Researcher: The target is a putative beta-lactamase-inhibitor-like, PepSY-like domain-containing protein from Flavobacterium, possibly just one domain of it: MTTKFGLQKTLLLGVASILSFACTAQKTTITLAELPAAAQSFVKANFPNQATSYIIKDKDFTETEYELKFTGGAEVEFDEKGNWKEVDANRSTMPATVLPKAIADYNAAHYKGLLVEKIEKKHWGYKLEFTNDLELEFDNSGKFLRIDD

The starting binder is an antibody Fv: VH: EVQLQESGPSLVKPSQTLSLTCSVTGDSITSGFWSWIRKFPGNKLEYMGYILGRSYTYYHPSLKSRISITRDTSKNQYYLQLNSVTTEDTATYYCARLLRNYWGQGTSVTVSS VL: DIVLTQSPATLSVTPGDSVSLSCRASQSIIEVLHWYQQKSHESPRLLIKYASTLESGIPSRFSGSGSGTDFTLSINSVETEDFGMYFCQQLFESPWTFGGGTKLEIK

Structure prediction before any mutation:
């Protein structure tokens, strides 16, 4: 009987210490209005008919990021200034307006009928993933660079 | 270890349909590009087309009226069908997971009366 | 269709020679060009990806260079196992076309 009480306290302290060490980042739930203006504009332009499920502000030692989930399943990650870094359609449809025009034109000409699952903005350009795991990379101007699967 | 193996007839008469099978072991054909490529007499290579993912297909424009690439995921096989062959279709035919550099050994097909 | 023109069609060399094989595209393909070797009675073997990336397991005497329309495969000190056909392929736009090939043969 005494060991159960002492074990309970020891476990709580150990769990708190582990959680404190493992949780060096802060995550808070915010509203759409609390997103940076650029992120709000992106949502209005690209997801005008979708409700948000949740928005998380993820603060790290080096950066702040925003993660937005729509009720339709799509997810968007934004940097601290509200510029998008990643759009993941998951089991929903990638809005055509998310893709830079040069990239959309390239896909229409060369990969007709493939569905974009994810687009990531990198410092060097863009990385696309299709639902069949095909990956394409483009430079910052939207010029095609390479293909992988 | 991924392996691809072509099988089918070595001789086909003009106007008939050439049908080839690619049997795949060591990987699932449900993802990635699964291609057919042929080498003509004189060492010229032609990319014929592919099947990708859940049955998206691409065919070389010069072949699009005659070619079909299909699959059977339960057998882990994919297929080439080339209709209305002529002697110009005489070649060695390869199946390949091109982007991962896996090739079958090739199968020689002669189109002759 | 993007046409790849390989030159020379045949290159006769002695083992130990260093050689360069040319592939020229009819339009810019950036760097989306692969190089293959095919020996008699074998399947094609990938040597170089994206103009200059050496495929795993390929000897370092092989190298690739170029961008845009002009590409080169170099073999430093040709060995007897290097004789055979060499093909370039573009994967920039469908159809993914091959070059006409260069035959590397013993002098």
């Amino acid at each position: 009987m005494t060991t159960k009480f002492g074990l309970q306290k020891t476990l709580l302290l150990g769990v708190a210490s582990i959680l404190s060490f493992a949780c060096t980042a802060q995550k808070t739930t915010i509203t759409l209005a609390e997103l940076p203006a650029a992120a709000q504009s992106f949502v209005k332009a690209n997801f005008p008919n979708q409700a948000t499920s949740y928005i998380i502000k993820d603060k790290d030692f080096t950066e702040t990021e925003y993660e937005l989930k729509f009720t339709g399943g799509a997810e968007v990650e934004f940097d601290e200034k509200g510029n998008w870094k990643e759009v993941d359609a998951n089991r929903s449809t990638m809005p055509a307006t998310v893709l830079p025009k040069a990239i959309a034109d390239y896909n229409a000409a060369h990969y007709k009928g493939l569905l974009v699952e994810k687009i990531e903005k990198k410092h060097w350009g863009y990385k696309l993933e299709f639902t069949n795991d095909l990956e394409l990379e483009f430079d910052n101007s939207g010029k095609f660079l390479r293909i992988d699967d | 270890e991924v392996q691809l193996q072509e099988s089918g007839p070595s001789l086909v008469k003009p106007s008939q349909t050439l049908s080839l099978t690619c049997s795949v072991t060591g990987d699932s054909i449900t993802s990635g590009f699964w291609s057919w490529i042929r080498k003509f007499p004189g060492n010229k290579l032609e990319y014929m087309g592919y099947i990708l993912g859940r049955s998206y297909t691409y065919y070389h424009p010069s072949l699009k009226s005659r070619i079909s690439i299909t699959r059977d995921t339960s057998k882990n096989q994919y297929y080439l069908q080339l209709n209305s062959v002529t002697t110009e279709d005489t070649a060695t035919y390869y199946c390949a997971r091109l982007l991962r550099n896996y090739w079958g050994q090739g199968t020689s097909v002669t189109v002759s009366s | 269709d993007i046409v790849l023109t390989q030159s020379p069609a045949t290159l006769s060399v002695t083992p130990g020679d260093s050689v360069s094989l040319s592939c020229r595209a009819s339009q810019s393909i950036i760097e989306v060009l692969h190089w293959y070797q095919q020996k008699s009675h074998e399947s094609p073997r990938l040597l170089i990806k994206y103009a200059s990336t050496l495929e795993s397991g390929i000897p370092s005497r092989f190298s690739g260079s170029g961008s845009g329309t002009d590409f080169t495969l170099s073999i430093n000190s040709v060995e007897t196992e290097d004789f055979g056909m060499y093909f370039c392929q573009q994967l920039f736009e469908s159809p993914w076309t091959f070059g006409g090939g260069t035959k590397l043969e013993i002098k």

How does it sit on the target?

Modeller: The structures, and every verdict on whether binding rises, falls or holds, are computed rather than measured. H: and L: mark the binder's heavy and light chains, unprefixed residues are the target's, and numbering runs sequentially along each chain.

In CDR-H3, H:Arg97 and H:Arg100 form salt bridges with Asp149, while H:Leu99 lies against Ile147, Asp148 and Asp149. H:Phe33 touches Leu134, Ile147 and Asp149, H:Leu52 meets Asn132, and H:Tyr56 rests on Lys112 and Leu114. L:Ile30, L:Val32 and L:Phe92 gather around Phe144, L:Tyr50 and L:Trp96 meet the strand carrying Arg146 and Ile147, and L:Glu93 touches His110.

Researcher: Would H:Ser31→Arg with H:Arg97→Lys hurt how this binder sticks?

Modeller: Yes, the pair is predicted to hurt badly. H:Ser31 only grazes Asp133, whereas H:Arg97 pairs with Asp149. Lysine keeps the charge but lacks arginine's reach and forked hydrogen bonding, which may matter. However, the candidate has no reliable pose, and either edit could be responsible.

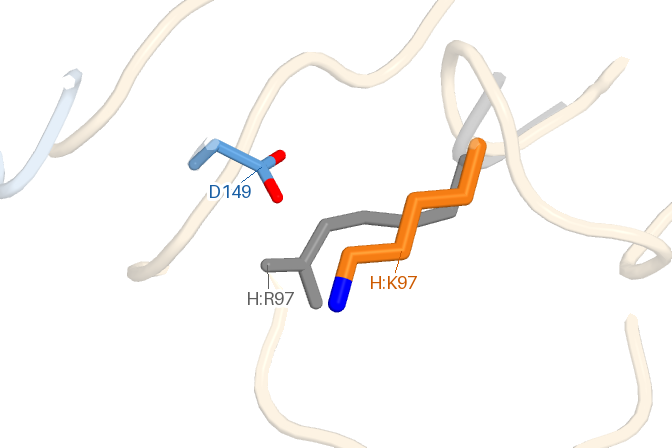
H:Arg97→Lys near Asp149, laid onto the parent's pose, with the old side chain gray, the new one orange and target residues blue. Dashes in these pictures mark polar contacts in a single prediction; the text goes by what most predictions agree on, which may be fewer bonds.

Researcher: What would you expect H:Leu99→Lys to do to binding strength?

Modeller: Probably weaken it greatly. The leucine contacts Ile147 as well as the two terminal aspartates. Lysine might seem suited to those acids, but it cannot be placed with confidence. My inference is that nonpolar contact with Ile147 matters more here than another charge.

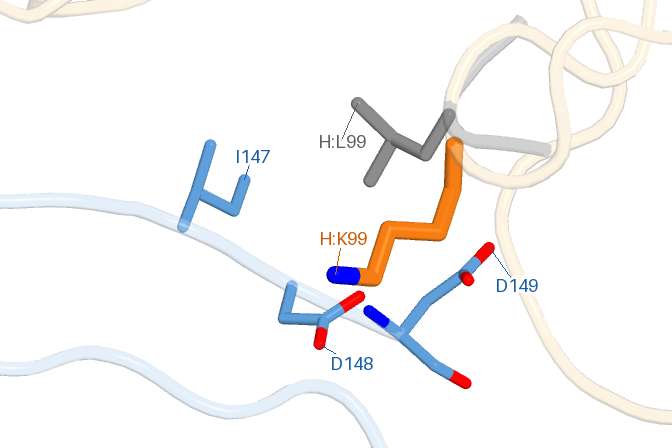
H:Leu99→Lys laid onto the parent's pose, with Ile147, Asp148 and Asp149.

Researcher: How should H:Gly53→Ile with L:Phe92→Tyr rank against the parent sequence?

Modeller: Below it in predicted binding. H:Gly53 brushes Asn132, and L:Phe92 lies on Phe144 while its backbone hydrogen-bonds to Tyr106. Isoleucine could crowd the loop, or the added hydroxyl could sit poorly, but the new arrangement is uncertain and the effects cannot be separated.

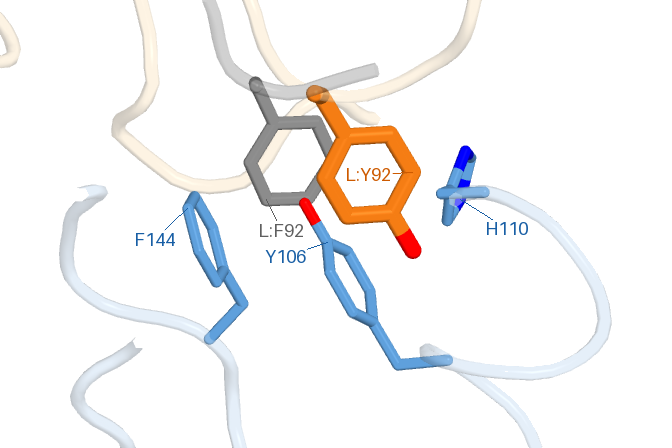
L:Phe92→Tyr with Tyr106, His110 and Phe144.

Researcher: Is H:Leu99→Val predicted to strengthen or weaken binding?

Modeller: Predicted to weaken it, though less than lysine does. No dependable pose shows what becomes of the contacts with Ile147 and the aspartates. Valine stays nonpolar but is shorter and branches nearer the backbone, so leucine's reach seems to count too.

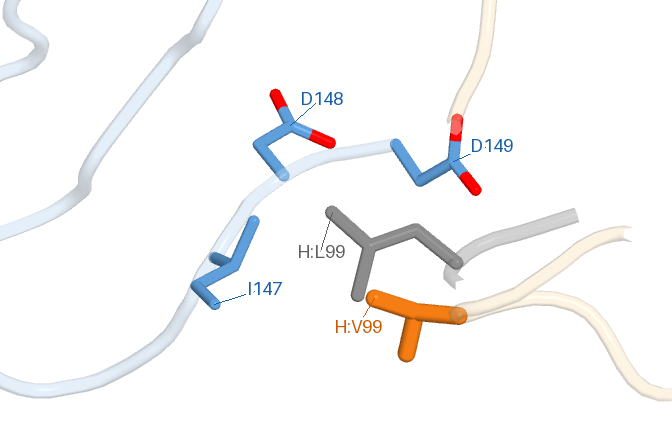
H:Leu99→Val with Ile147, Asp148 and Asp149.

Researcher: How does H:Phe33→Pro compare with the parent sequence in affinity?

Modeller: It is predicted to fall far short. H:Phe33 covers Leu134 and Ile147, and its backbone hydrogen-bonds to Asp149. Proline removes the aromatic ring and the backbone NH while constraining the loop. That could spoil both kinds of contact, although the resulting pose is unresolved.

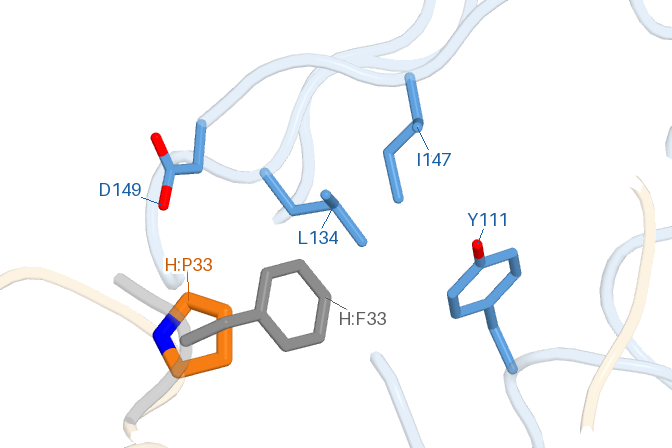
H:Phe33→Pro laid onto the parent's pose, with Tyr111, Leu134, Ile147 and Asp149.

Researcher: What does H:Phe33→Val do to affinity?

Modeller: It lowers predicted affinity, less severely than proline. Valine keeps an ordinary backbone but may be too small to cover the hydrophobic patch at Leu134 and Ile147. Without a trustworthy pose, that remains an inference.

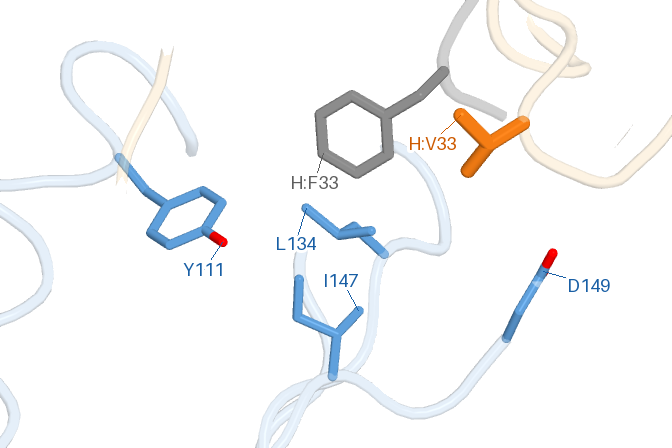
H:Phe33→Val with Tyr111, Leu134, Ile147 and Asp149.

Researcher: Would H:Arg100→Gly with L:Ile30→Arg hurt binding?

Modeller: Yes, a large loss is predicted. Glycine cannot keep the salt bridge from H:Arg100 to Asp149. L:Ile30 leans on Lys143 and Phe144, so arginine there could bring like charges together. Either might contribute, and the candidate's own contacts are unclear.

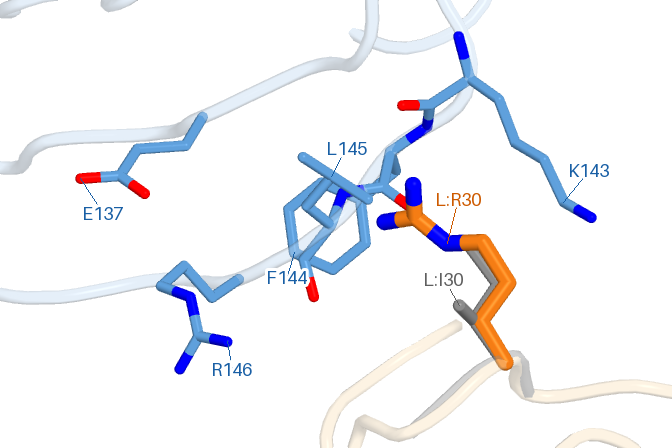
L:Ile30→Arg laid onto the parent's pose, with Glu137, Lys143, Phe144, Leu145 and Arg146.

Researcher: What would you expect from L:Ser94→Lys?

Modeller: Stronger predicted binding. The serine scarcely reaches His110, while lysine hydrogen-bonds to that residue's backbone and lies against Tyr111. Its length probably lets the amine reach a carbonyl at the helix end while its carbons supply packing. This candidate becomes the parent sequence.

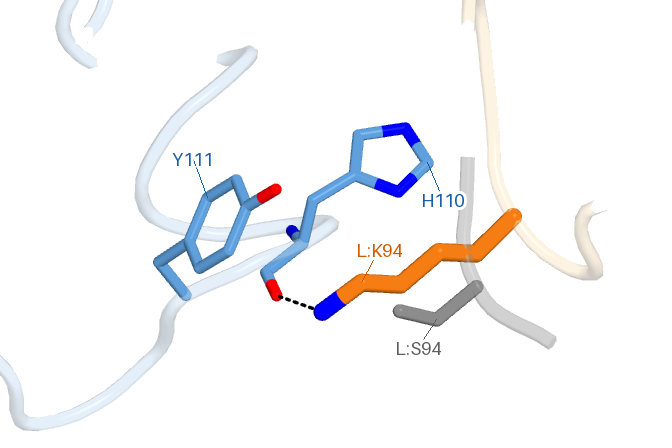
L:Ser94→Lys with His110 and Tyr111.

Researcher: Where should H:Tyr50→Val rank against that parent sequence?

Modeller: Far below it in modelled binding. H:Tyr50 makes only glancing contact with His110 and Tyr111, and the valine candidate has no convincing placement, so the contacts do not explain the loss. The ring may support neighbouring binder loops.

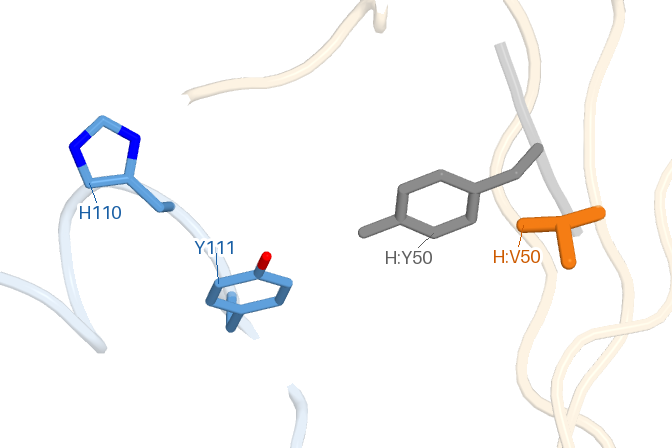
H:Tyr50→Val with His110 and Tyr111.

Researcher: Is H:Leu52→Asp predicted to strengthen or weaken binding?

Modeller: Predicted to weaken it sharply. In the parent sequence, the leucine nestles against Asn132 and Leu134. Where aspartate would sit is uncertain, but burying a carboxylate beside Leu134 would probably cost both hydration and nonpolar contact.

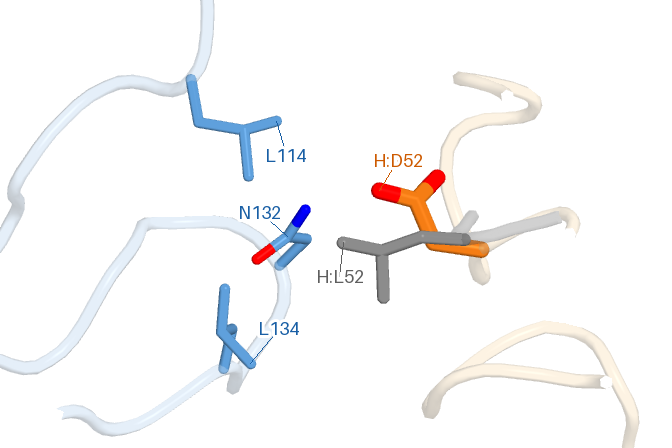
H:Leu52→Asp laid onto the parent's pose, with Leu114, Asn132 and Leu134.

Researcher: How does H:Arg100→Lys compare in affinity?

Modeller: It is predicted to match the parent sequence closely. The arginine here forms salt bridges with Asp148 and Asp149, while lysine bridges to Asp148 and still touches Asp149. Either positive side chain seems to suit this acidic tail. The edit is not carried forward.

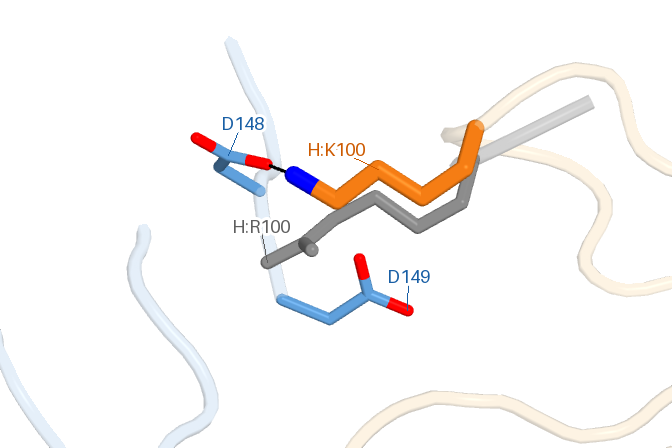
H:Arg100→Lys with Asp148 and Asp149.

Researcher: What do H:Tyr50→Ser and L:Tyr50→Pro together do to affinity?

Modeller: They lower computed affinity greatly. H:Tyr50 skims His110 and Tyr111, while L:Tyr50 lies against Arg146 and hydrogen-bonds to the backbone of Ile147. Proline has no hydroxyl for such a bond. Still, no clear pose emerges, and valine at H:50 is already damaging alone, so I cannot single out the proline.

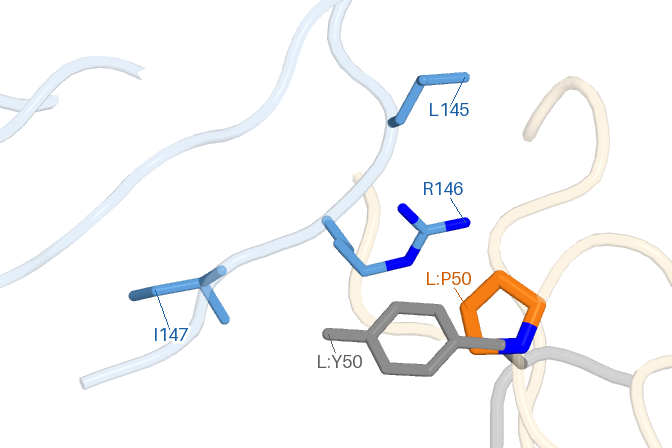
L:Tyr50→Pro with Leu145, Arg146 and Ile147.

Researcher: Would H:Phe33→Ile with L:Phe92→Leu hurt binding?

Modeller: No, the pair is actually predicted to help. H:Ile33 keeps the Leu134 contact and its backbone hydrogen bond to Asp149, though it no longer packs against Ile147 or Asp149. L:Leu92 preserves the contacts with Tyr106 and Phe144. Elsewhere, the backbone of L:Lys94 gains a hydrogen bond to His110, and H:Leu99 loses touch with Asp148.

Smaller hydrophobic side chains may let the interface settle differently, but neither edit can take the credit alone. Both join the parent sequence.

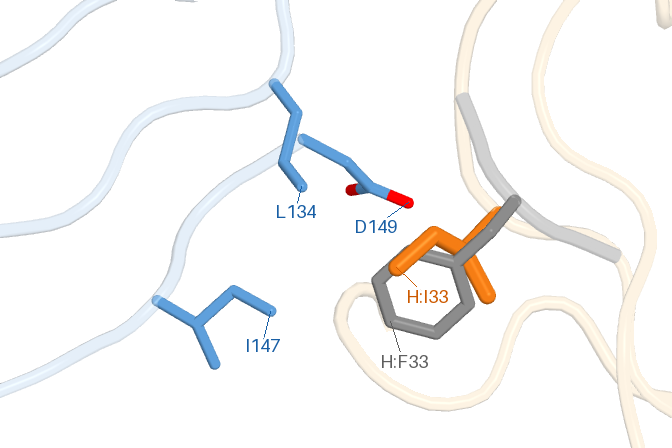
H:Phe33→Ile with Leu134, Ile147 and Asp149.

Researcher: What would you expect H:Tyr56→Leu to do?

Modeller: I would expect much weaker binding. The tyrosine rests on Tyr111 and Leu114 and hydrogen-bonds to the backbone of Lys112. Leucine retains only Leu114, and H:Leu52 trades its Leu134 contact for Leu114. This target loop appears to favor a ring that also carries a hydrogen-bonding group.

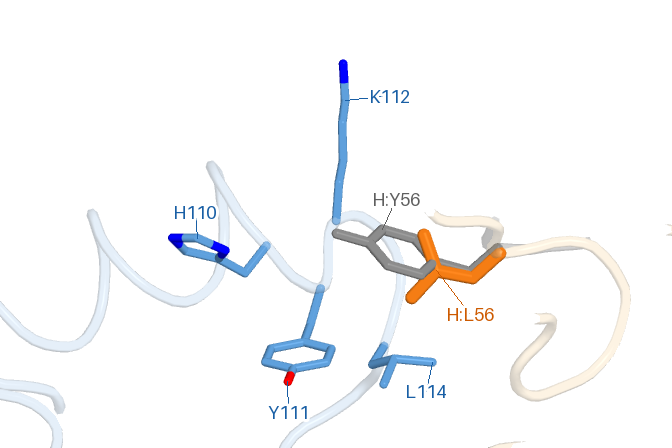
H:Tyr56→Leu with His110, Tyr111, Lys112 and Leu114, the old binder laid onto the new pose.

Researcher: How should H:Gly32→Ser rank against the parent sequence?

Modeller: Below it in predicted binding. Both residues only just reach Asp149, so the contacts offer no explanation. Glycine may allow a loop shape that serine strains.

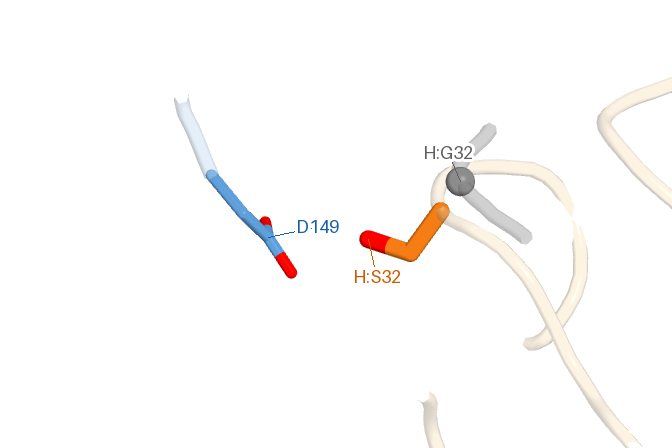
H:Gly32→Ser with Asp149.

Researcher: Is L:Ile30→Asn predicted to strengthen or weaken binding?

Modeller: Predicted to strengthen it. In the current parent sequence, the isoleucine packs only against Lys143. Asparagine keeps that contact and adds a hydrogen bond to the backbone of Phe144, suggesting that a small neutral amide makes better use of this loop. The edit is carried forward.

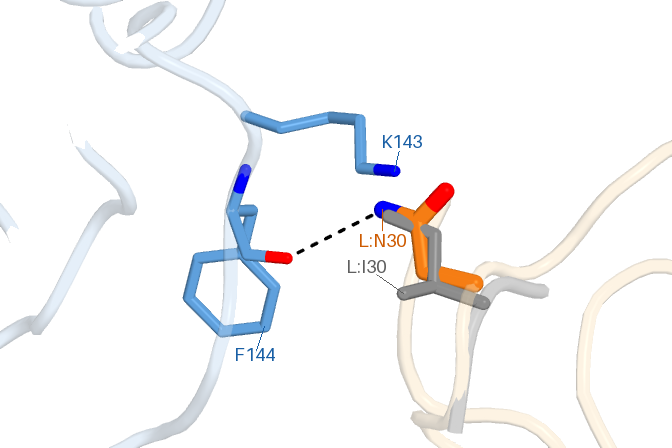
L:Ile30→Asn with Lys143 and Phe144.

Researcher: How does H:Tyr56→Met with L:Lys94→Asn compare in affinity?

Modeller: It is predicted to fall far short of the parent sequence. Methionine lacks the hydroxyl to bond with the backbone of Lys112, and asparagine may be too short to reproduce lysine's hold on His110. Both ideas fit the earlier single edits, but the pose is too uncertain to divide the blame.

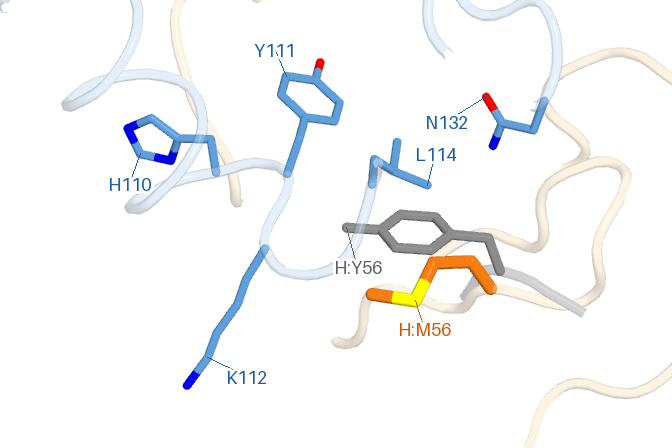
H:Tyr56→Met laid onto the parent's pose, with His110, Tyr111, Lys112, Leu114 and Asn132.

Researcher: Which design comes out best overall?

Modeller: The one carrying H:Phe33→Ile, L:Ile30→Asn, L:Phe92→Leu and L:Ser94→Lys: VH: EVQLQESGPSLVKPSQTLSLTCSVTGDSITSGIWSWIRKFPGNKLEYMGYILGRSYTYYHPSLKSRISITRDTSKNQYYLQLNSVTTEDTATYYCARLLRNYWGQGTSVTVSS VL: DIVLTQSPATLSVTPGDSVSLSCRASQSINEVLHWYQQKSHESPRLLIKYASTLESGIPSRFSGSGSGTDFTLSINSVETEDFGMYFCQQLLEKPWTFGGGTKLEIK

It is predicted to bind far better than the start, with a confidently modelled interface. In that complex H:Ile33 rests against Ile147, so its exact partners vary between models, and H:Leu99 and H:Arg100 are not among the main contacts.

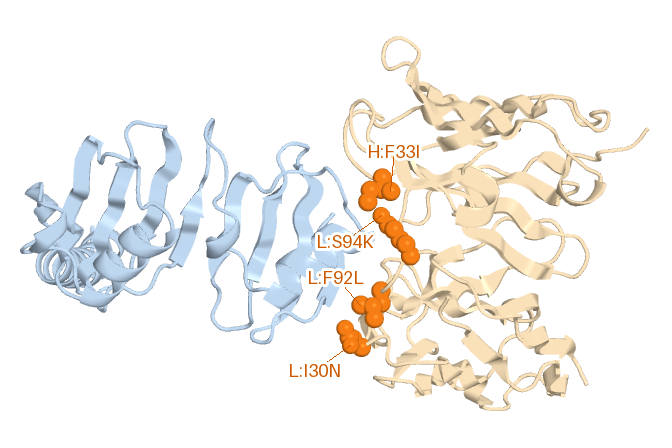
The whole final complex, with the target pale blue, the binder pale orange and side chains that differ from the start as orange spheres.

Researcher: So what does this target want from a binder?

Modeller: The predictions favor nonpolar cover for Leu134, Phe144 and Ile147, supplied by H:Leu52, H:Ile33, L:Val32, L:Leu92 and L:Trp96. Aromatic rings are dispensable at H:33 and L:92, at least when isoleucine and leucine arrive together. They also favor side chains that hydrogen-bond to the target's backbone: L:Lys94 to His110, H:Tyr56 to Lys112, L:Asn30 to Phe144 and L:Tyr50 to Ile147. Near the acidic tail, they support keeping H:Arg97, arginine or lysine at H:100, and leucine at H:99.

They argue against charge in place of leucine, as with aspartate at H:52 or lysine at H:99, and against valine at H:33 or H:99, proline at H:33 and losing the tyrosine at H:56. They also favor keeping H:Tyr50 and H:Gly32, whose replacement costs predicted affinity even though they hardly touch the target.